Nanobody changes against a VapC family toxin

The surface that the binder covers is made mostly of helices and neighbouring loops, with both greasy and polar side chains. It belongs to a bacterial VapC family toxin from a type II toxin-antitoxin system.

Target sequence: MSSRLLLDTHVALWWFSANPRLNAESLEEIAQSECWLSAASVWEVAIKFKLGKLPITPTAFLVAANVGGFRLLNITPSHTIATADLPVFHSDPFDRLLLAQAKLEKLTLITADNTLLAYGKNVRCL

Starting nanobody: QVQLVETGGGLVQAGGSLRLSCVASGGTYIILSMGWFRQAPGKERDFVAGILIIGDYTYYQDSVKGRFTISRDNAKNTVYLQMNSLKPEDTAVYYCKAQAPSRSRPRDVDLVWGRGTLVTVSS

Predicted starting complex, target first:
């Protein structure tokens, strides 16, 4: 049995960089699962890089995802439309898009932000 | 076959500086990230600093931010740790670690550790 996971942007960065916040249990789960990274995360990296808030380029983020064997999830109009149906517990547009994508694509969103747990059983906090 | 060799440790007075080097050799591994850990006597290995090899993303334990700088030279497969304003509590064996994606299982990692280099900071 394999789970189908969508990693948020920060969890992906932790994986790429061997950040110890990503513990051994989580690493094993990621290795056993079908894992995805969204184009929304690449976009978030692009914005934060340009603003000087994140030192990794979006190109390097994407290369790391490919080298790591992660699948890439495109953004579709259905994904963006679905963000309008999300309760207003959280306002970050990148998180809202990831939540919508996870729901529509039947993926479990893996996040470091426990406030996202309010969106349902398809969200897991590390 | 892939090996990590640390150099640059030694004895230094508090307030001094050292630069550690870690050279990766002996393989065709795609190394994704490298980092430094340290182990003081009687303690577990603690994370110090890390760097994504295929980008310029660096990250640090809070206690070393502003004093230590990690950098890389990809042509030499080498990562450096510049340690400034050293304190006695920085005394430890410093280990280099490399992470590569597993060739046998996707989204798994192969971890390689060096032998360590001793840093002693006297008061």

All structures and binding effects here come from computation, not experiment. Numbering runs sequentially along each chain, without an antibody scheme. Every change is in the nanobody's CDR loops, and each mutant is compared with the parent, the best design so far.

1. Q: What does p.Leu32Met/p.Ser33Tyr/p.Pro106Trp do, with a change in CDR3 and two in CDR1? A: The starting design cannot be placed reliably on the target, so the old contacts are unknown. Predicted affinity is lower, and the start remains the parent. The mutant's position is equally uncertain, leaving no structural explanation.

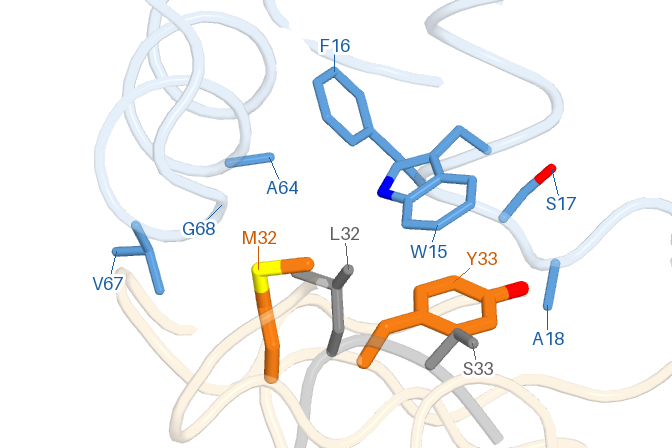
Binder p.Leu32Met/p.Ser33Tyr near target Trp15, Phe16 and Ser17, with old side chains gray, new ones orange and target residues blue. In every panel, a dashed line is a polar contact in that particular model; the text counts only contacts that most of the models share.

2. Q: How does p.Leu52Tyr/p.Tyr57Ile/p.Asp108Ile fare, altering CDR2 and removing a CDR3 charge? A: Again the old contacts are unknown. The set is predicted to impair binding and is dropped. No dependable binding mode emerges to show why.

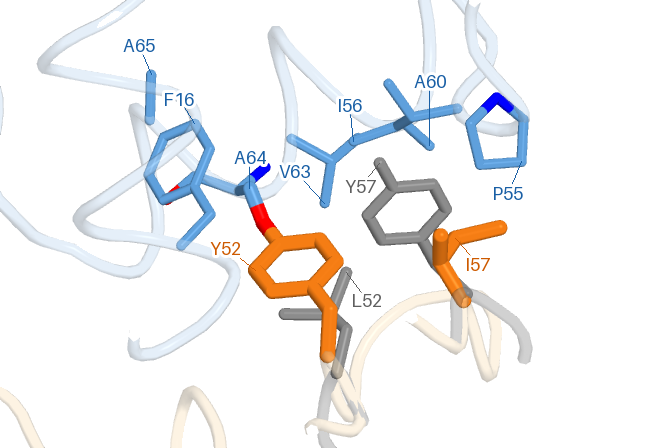
Binder p.Leu52Tyr/p.Tyr57Ile near target Phe16, Ile56 and Ala60, with the old binder overlaid on the new pose.

3. Q: What about p.Leu111Arg alone, in CDR3? A: Leu111 has no established partner. Predicted affinity rises, and this mutant becomes the parent. The nanobody now has a credible position, though Arg111 only grazes target Leu27, too little to explain the gain.

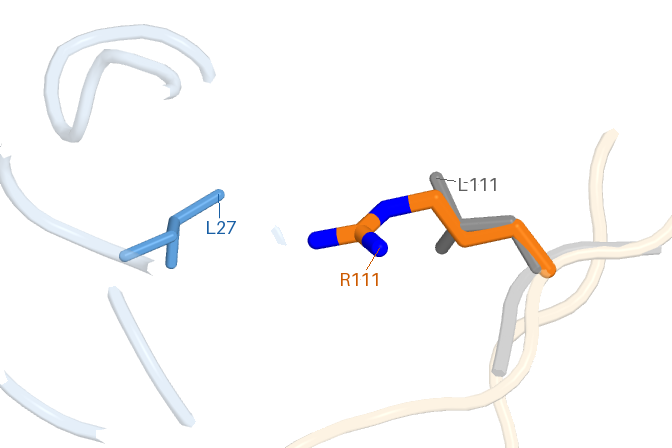
Binder p.Leu111Arg beside target Leu27.

4. Q: What follows from p.Tyr59Gln/p.Arg105Asn? A: In CDR2, Tyr59 lies against target Ser17, Ala18 and Asn19 and hydrogen-bonds to their backbone. In CDR3, Arg105 forms a salt bridge with target Glu28 and touches Ala31. Predicted affinity falls sharply, so the parent stays. The binding mode becomes uncertain, and either loss could be responsible.

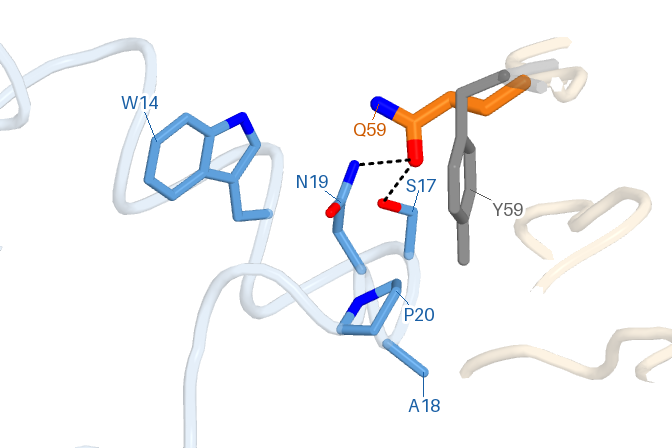
Binder p.Tyr59Gln near target Ser17, Ala18 and Asn19.

5. Q: And p.Tyr59Ala by itself? A: Tyr59 holds the same target stretch, Ser17 to Asn19. The change is predicted to be strongly deleterious and is discarded. The nanobody can no longer be placed reliably. Tyrosine probably matters because it combines a broad ring with a hydroxyl that reaches the backbone, which neither alanine nor glutamine reproduces.

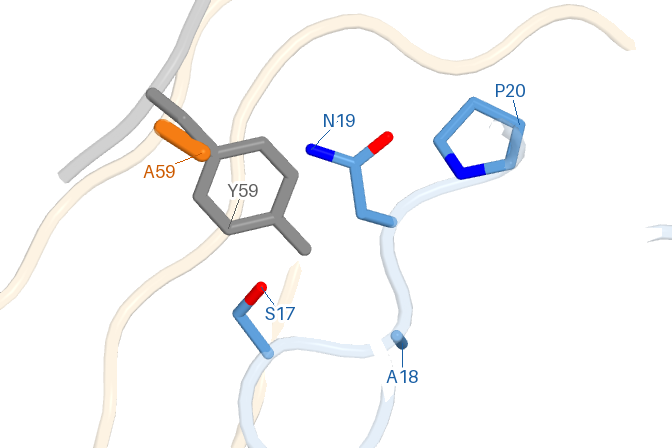
Binder p.Tyr59Ala near target Ser17 to Pro20.

6. Q: What is the effect of p.Thr28Ser/p.Leu32Met/p.Pro101Val? A: Thr28 has no lasting contact, Leu32 rests on target Trp15 and Phe16, and Pro101 in CDR3 meets target Val67. Predicted affinity increases greatly, and all three changes are kept. Met32 additionally reaches target Ala64 and Gly68, Val101 still meets Val67, and Ser28 stays free. Binder Ile30 gains target Val67, and binder Ser33 and Leu52 engage target Ser17, while Tyr57 leaves it and Tyr59 loses two hydrogen bonds. Flexible methionine may fill this greasy patch better, but it also appeared in mutant 1 and is never tested alone.

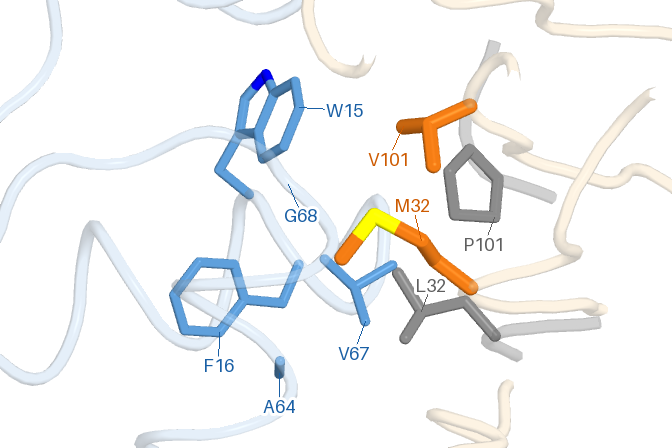
Binder p.Leu32Met/p.Pro101Val with target Trp15, Phe16, Ala64, Val67 and Gly68.

7. Q: How does p.Ile53Leu/p.Gln99Phe compare? A: Ile53 in CDR2 has no steady partner. Gln99 in CDR3 touches target Trp15 and Ala18 and hydrogen-bonds to the Trp15 backbone. The pair is predicted to improve binding, giving a new parent. Phe99 forgoes the hydrogen bond but adds target Phe16 and Leu27, while Leu53 remains unengaged. Binder Arg107 gains contact with target Trp15 and Cys35, and Arg111 with target Glu28. An aromatic ring plausibly suits this hydrophobic cluster, though its share is not isolated.

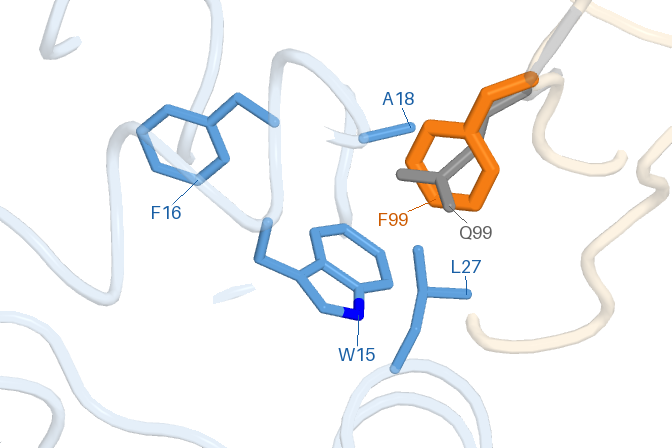
Binder p.Gln99Phe among target Trp15, Phe16, Ala18 and Leu27.

8. Q: What happens with p.Leu52Met/p.Gly55Gln/p.Arg107Ser? A: Leu52 contacts target Phe16 and Ser17, and Gly55 brushes target Ala60. Arg107 lies along target Trp15, Ala31, Cys35 and Gly69, hydrogen-bonding to the backbone of Ile30, Ala31, Ser33 and Gly68. Predicted affinity is much lower, and the parent is retained. Met52 trades target Ser17 for Ile56, and Gln55 gains hydrogen bonds to target Pro55 and Thr57. Ser107 has only a bond from its backbone to target Gln32. Losing arginine's network may contribute, but three changes share the result.

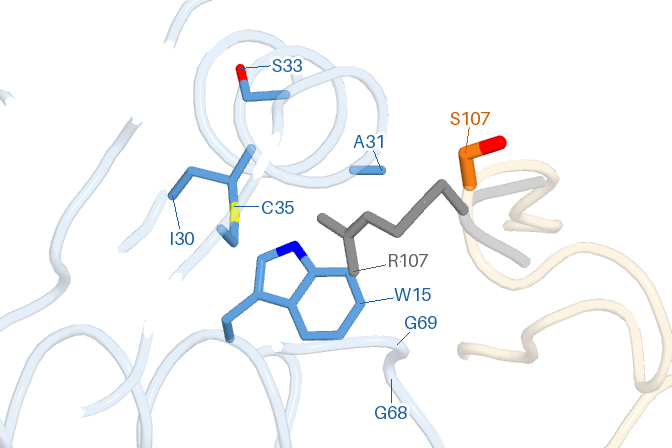
Binder p.Arg107Ser near target Trp15, Ile30, Ala31, Ser33 and Gly68.

9. Q: Where does p.Leu52Asn/p.Tyr59Gln lead? A: Leu52 sits on target Phe16 and Ser17, while Tyr59 touches target Ser17 and Asn19 and bonds to the Ser17 backbone. Predicted affinity decreases steeply, and the pair is dropped. No reliable placement remains. Removing Tyr59 could suffice, as mutant 5 suggests, so the effect of Asn52 is unclear.

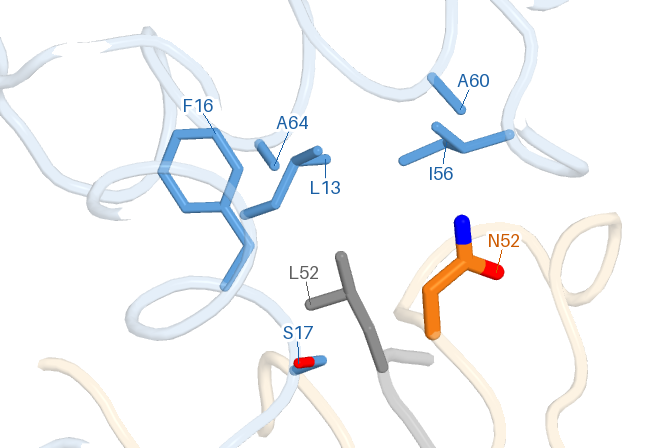
Binder p.Leu52Asn near target Phe16 and Ser17.

10. Q: What does p.Ile54Val/p.Arg107Phe bring? A: Ile54 in CDR2 spans target Ala60, Val63, Ala64 and Val67 along a helix, and Arg107 holds its backbone network. The pair is predicted to impair binding severely and is not kept. Val54 loses target Val67. Phe107 touches target Trp15 and Gly68 but bonds only through its backbone, to Ala31 and Gln32. Binder Arg105 takes over several of the hydrogen bonds, yet Met32, Val101 and Val109 each lose a hydrophobic contact. Bulk seems a poor substitute for arginine's donors, although Val54 may contribute too.

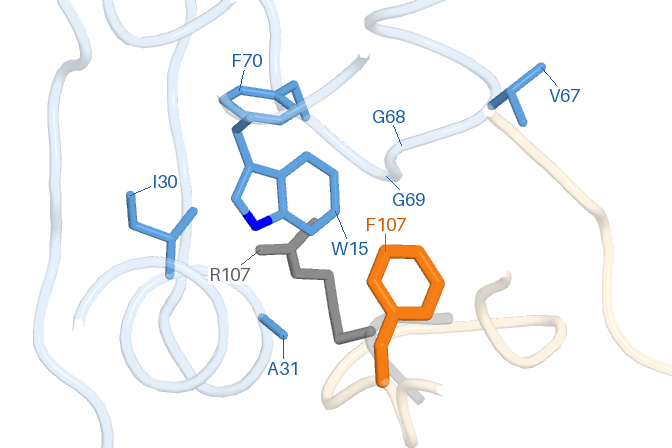
Binder p.Arg107Phe near target Trp15, Ile30, Ala31 and Gly68.

11. Q: How about p.Ile54Val/p.Phe99Met? A: Ile54 covers that same helix, and Phe99 contacts target Trp15, Phe16, Ala18 and Leu27. Predicted affinity falls, so the parent stands. Val54 reaches only target Ala60 and Val63, Met99 misses target Leu27, and binder Arg107 and Arg111 each lose a contact. Both replacements are hydrophobic but smaller, and probably fill the surface less completely.

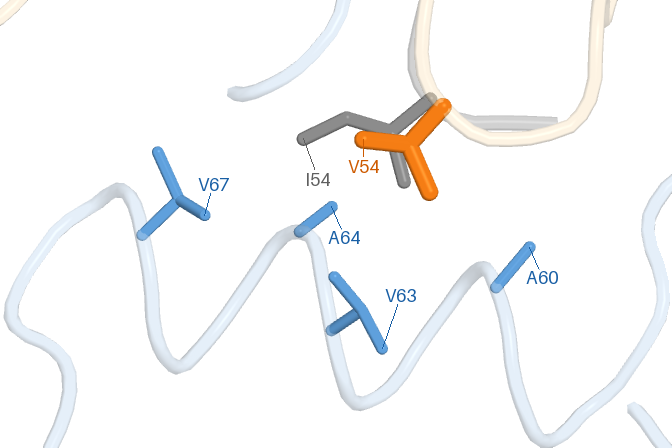
Binder p.Ile54Val beside target Ala60, Val63, Ala64 and Val67.

12. Q: What does p.Gly55Asn do alone? A: Gly55 makes only glancing contact with target Ala60. The change is predicted to be highly deleterious and is rejected. Asn55 lies against target Ile56 and Ala60, while binder Arg107 loses its bond to target Ser33. These contacts hardly explain so large an effect. The loop may need glycine's small size or backbone freedom, which would also fit Gln55 in mutant 8.

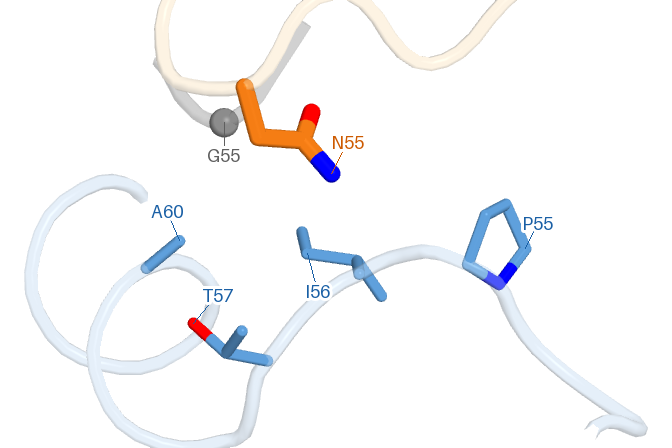
Binder p.Gly55Asn near target Pro55, Ile56, Thr57 and Ala60.

13. Q: What comes of p.Tyr29Phe/p.Val109Glu/p.Arg111Leu? A: Tyr29 in CDR1 has no persistent contact, and Val109 in CDR3 rests on target Trp15 and Ala31. Arg111 runs along target Ala24, Leu27 and Glu28, forming a salt bridge with the last. Predicted affinity is far lower, leaving the parent in place. The binding mode is uncertain. Likely causes are a charge on a greasy patch and the reversal of mutant 3.

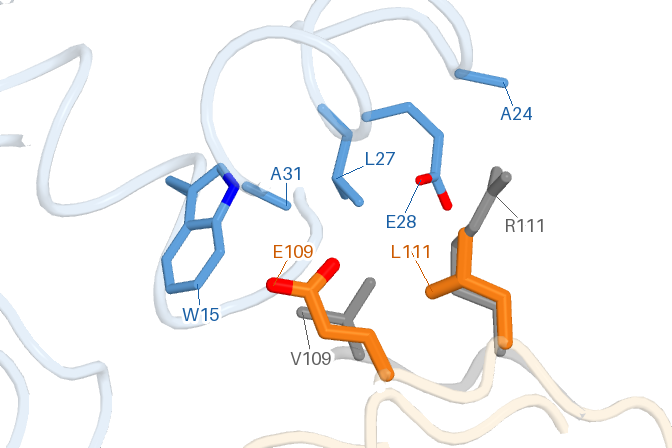
Binder p.Val109Glu/p.Arg111Leu overlaid on the parent's pose, near target Trp15, Leu27, Glu28 and Ala31.

14. Q: How does p.Met32Ile/p.Arg107Ile perform? A: Met32 touches target Phe16, Ala64 and Gly68, and Arg107 bonds to the target backbone around Ala31 and Gly68. Predicted affinity decreases markedly, and neither change is kept. The mutant cannot be positioned dependably. Branched isoleucine may lack methionine's reach, and its side chain cannot supply arginine's hydrogen bonds.

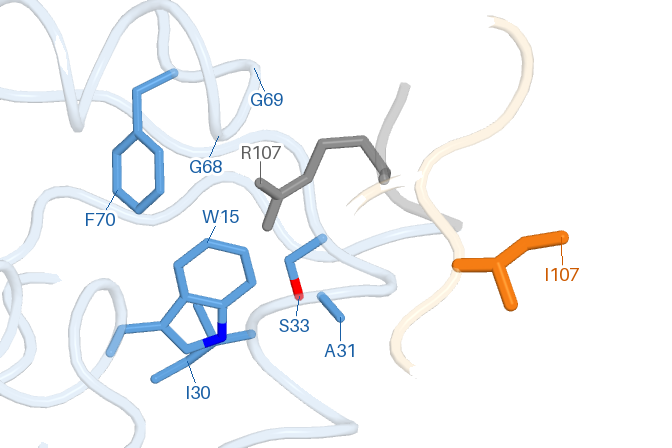
Binder p.Arg107Ile overlaid on the parent's pose, near target Trp15, Ala31, Ser33 and Gly68.

15. Q: What results from p.Ile54Thr/p.Tyr57Phe? A: Ile54 covers the target helix from Ala60 to Val67, and Tyr57 contacts target Leu13, Leu54, Pro55 and Ile56. The pair is predicted to impair binding greatly and is dropped. Thr54 hydrogen-bonds to the target's Ala60 backbone and keeps Val63 and Ala64, but loses Val67. Phe57 loses target Leu54. Reduced hydrophobic coverage is a plausible cause, consistent with both Val54 mutants.

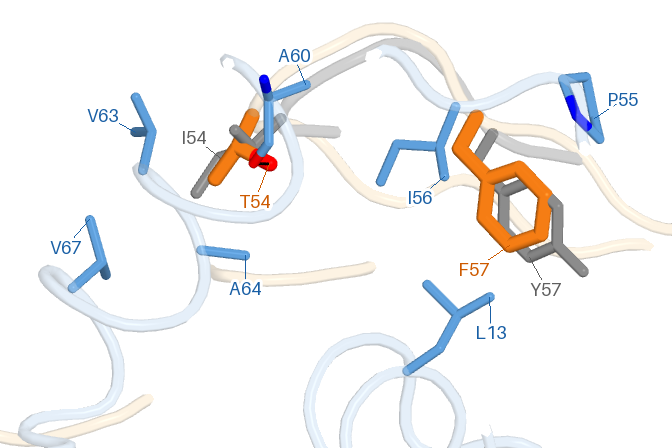
Binder p.Ile54Thr/p.Tyr57Phe near target Leu13, Ile56, Ala60, Val63 and Val67.

The best design is mutant 7, which carries p.Thr28Ser/p.Leu32Met/p.Ile53Leu/p.Gln99Phe/p.Pro101Val/p.Leu111Arg. Its predicted affinity is far higher than the start's, and its interface is modelled with confidence.

Final nanobody: QVQLVETGGGLVQAGGSLRLSCVASGGSYIIMSMGWFRQAPGKERDFVAGILLIGDYTYYQDSVKGRFTISRDNAKNTVYLQMNSLKPEDTAVYYCKAFAVSRSRPRDVDRVWGRGTLVTVSS

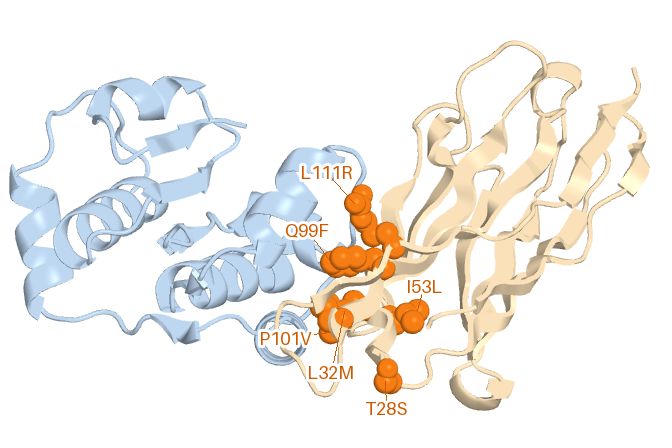
The whole final complex, with the target pale blue, the binder pale orange and side chains that differ from the start as orange spheres.

For this target, the predictions favor broad hydrophobic coverage: binder Met32, Leu52, Phe99 and Val109 around target Trp15 and Phe16, and binder Ile30, Ile54 and Val101 around target Val67. They favor tyrosines at binder positions 57, against the loop at target Pro55, and 59, bonding to the target's Ser17 backbone alongside binder Ser33. They also favor arginine at 107 for backbone hydrogen bonds and at 111 opposite target Glu28.

The predictions argue against removing Tyr59, replacing Gly55 with a larger residue or returning 111 to leucine, each supported by a single change. Combined changes also caution against replacing Arg107, shrinking Ile54 or Phe99, and putting a charge at 109.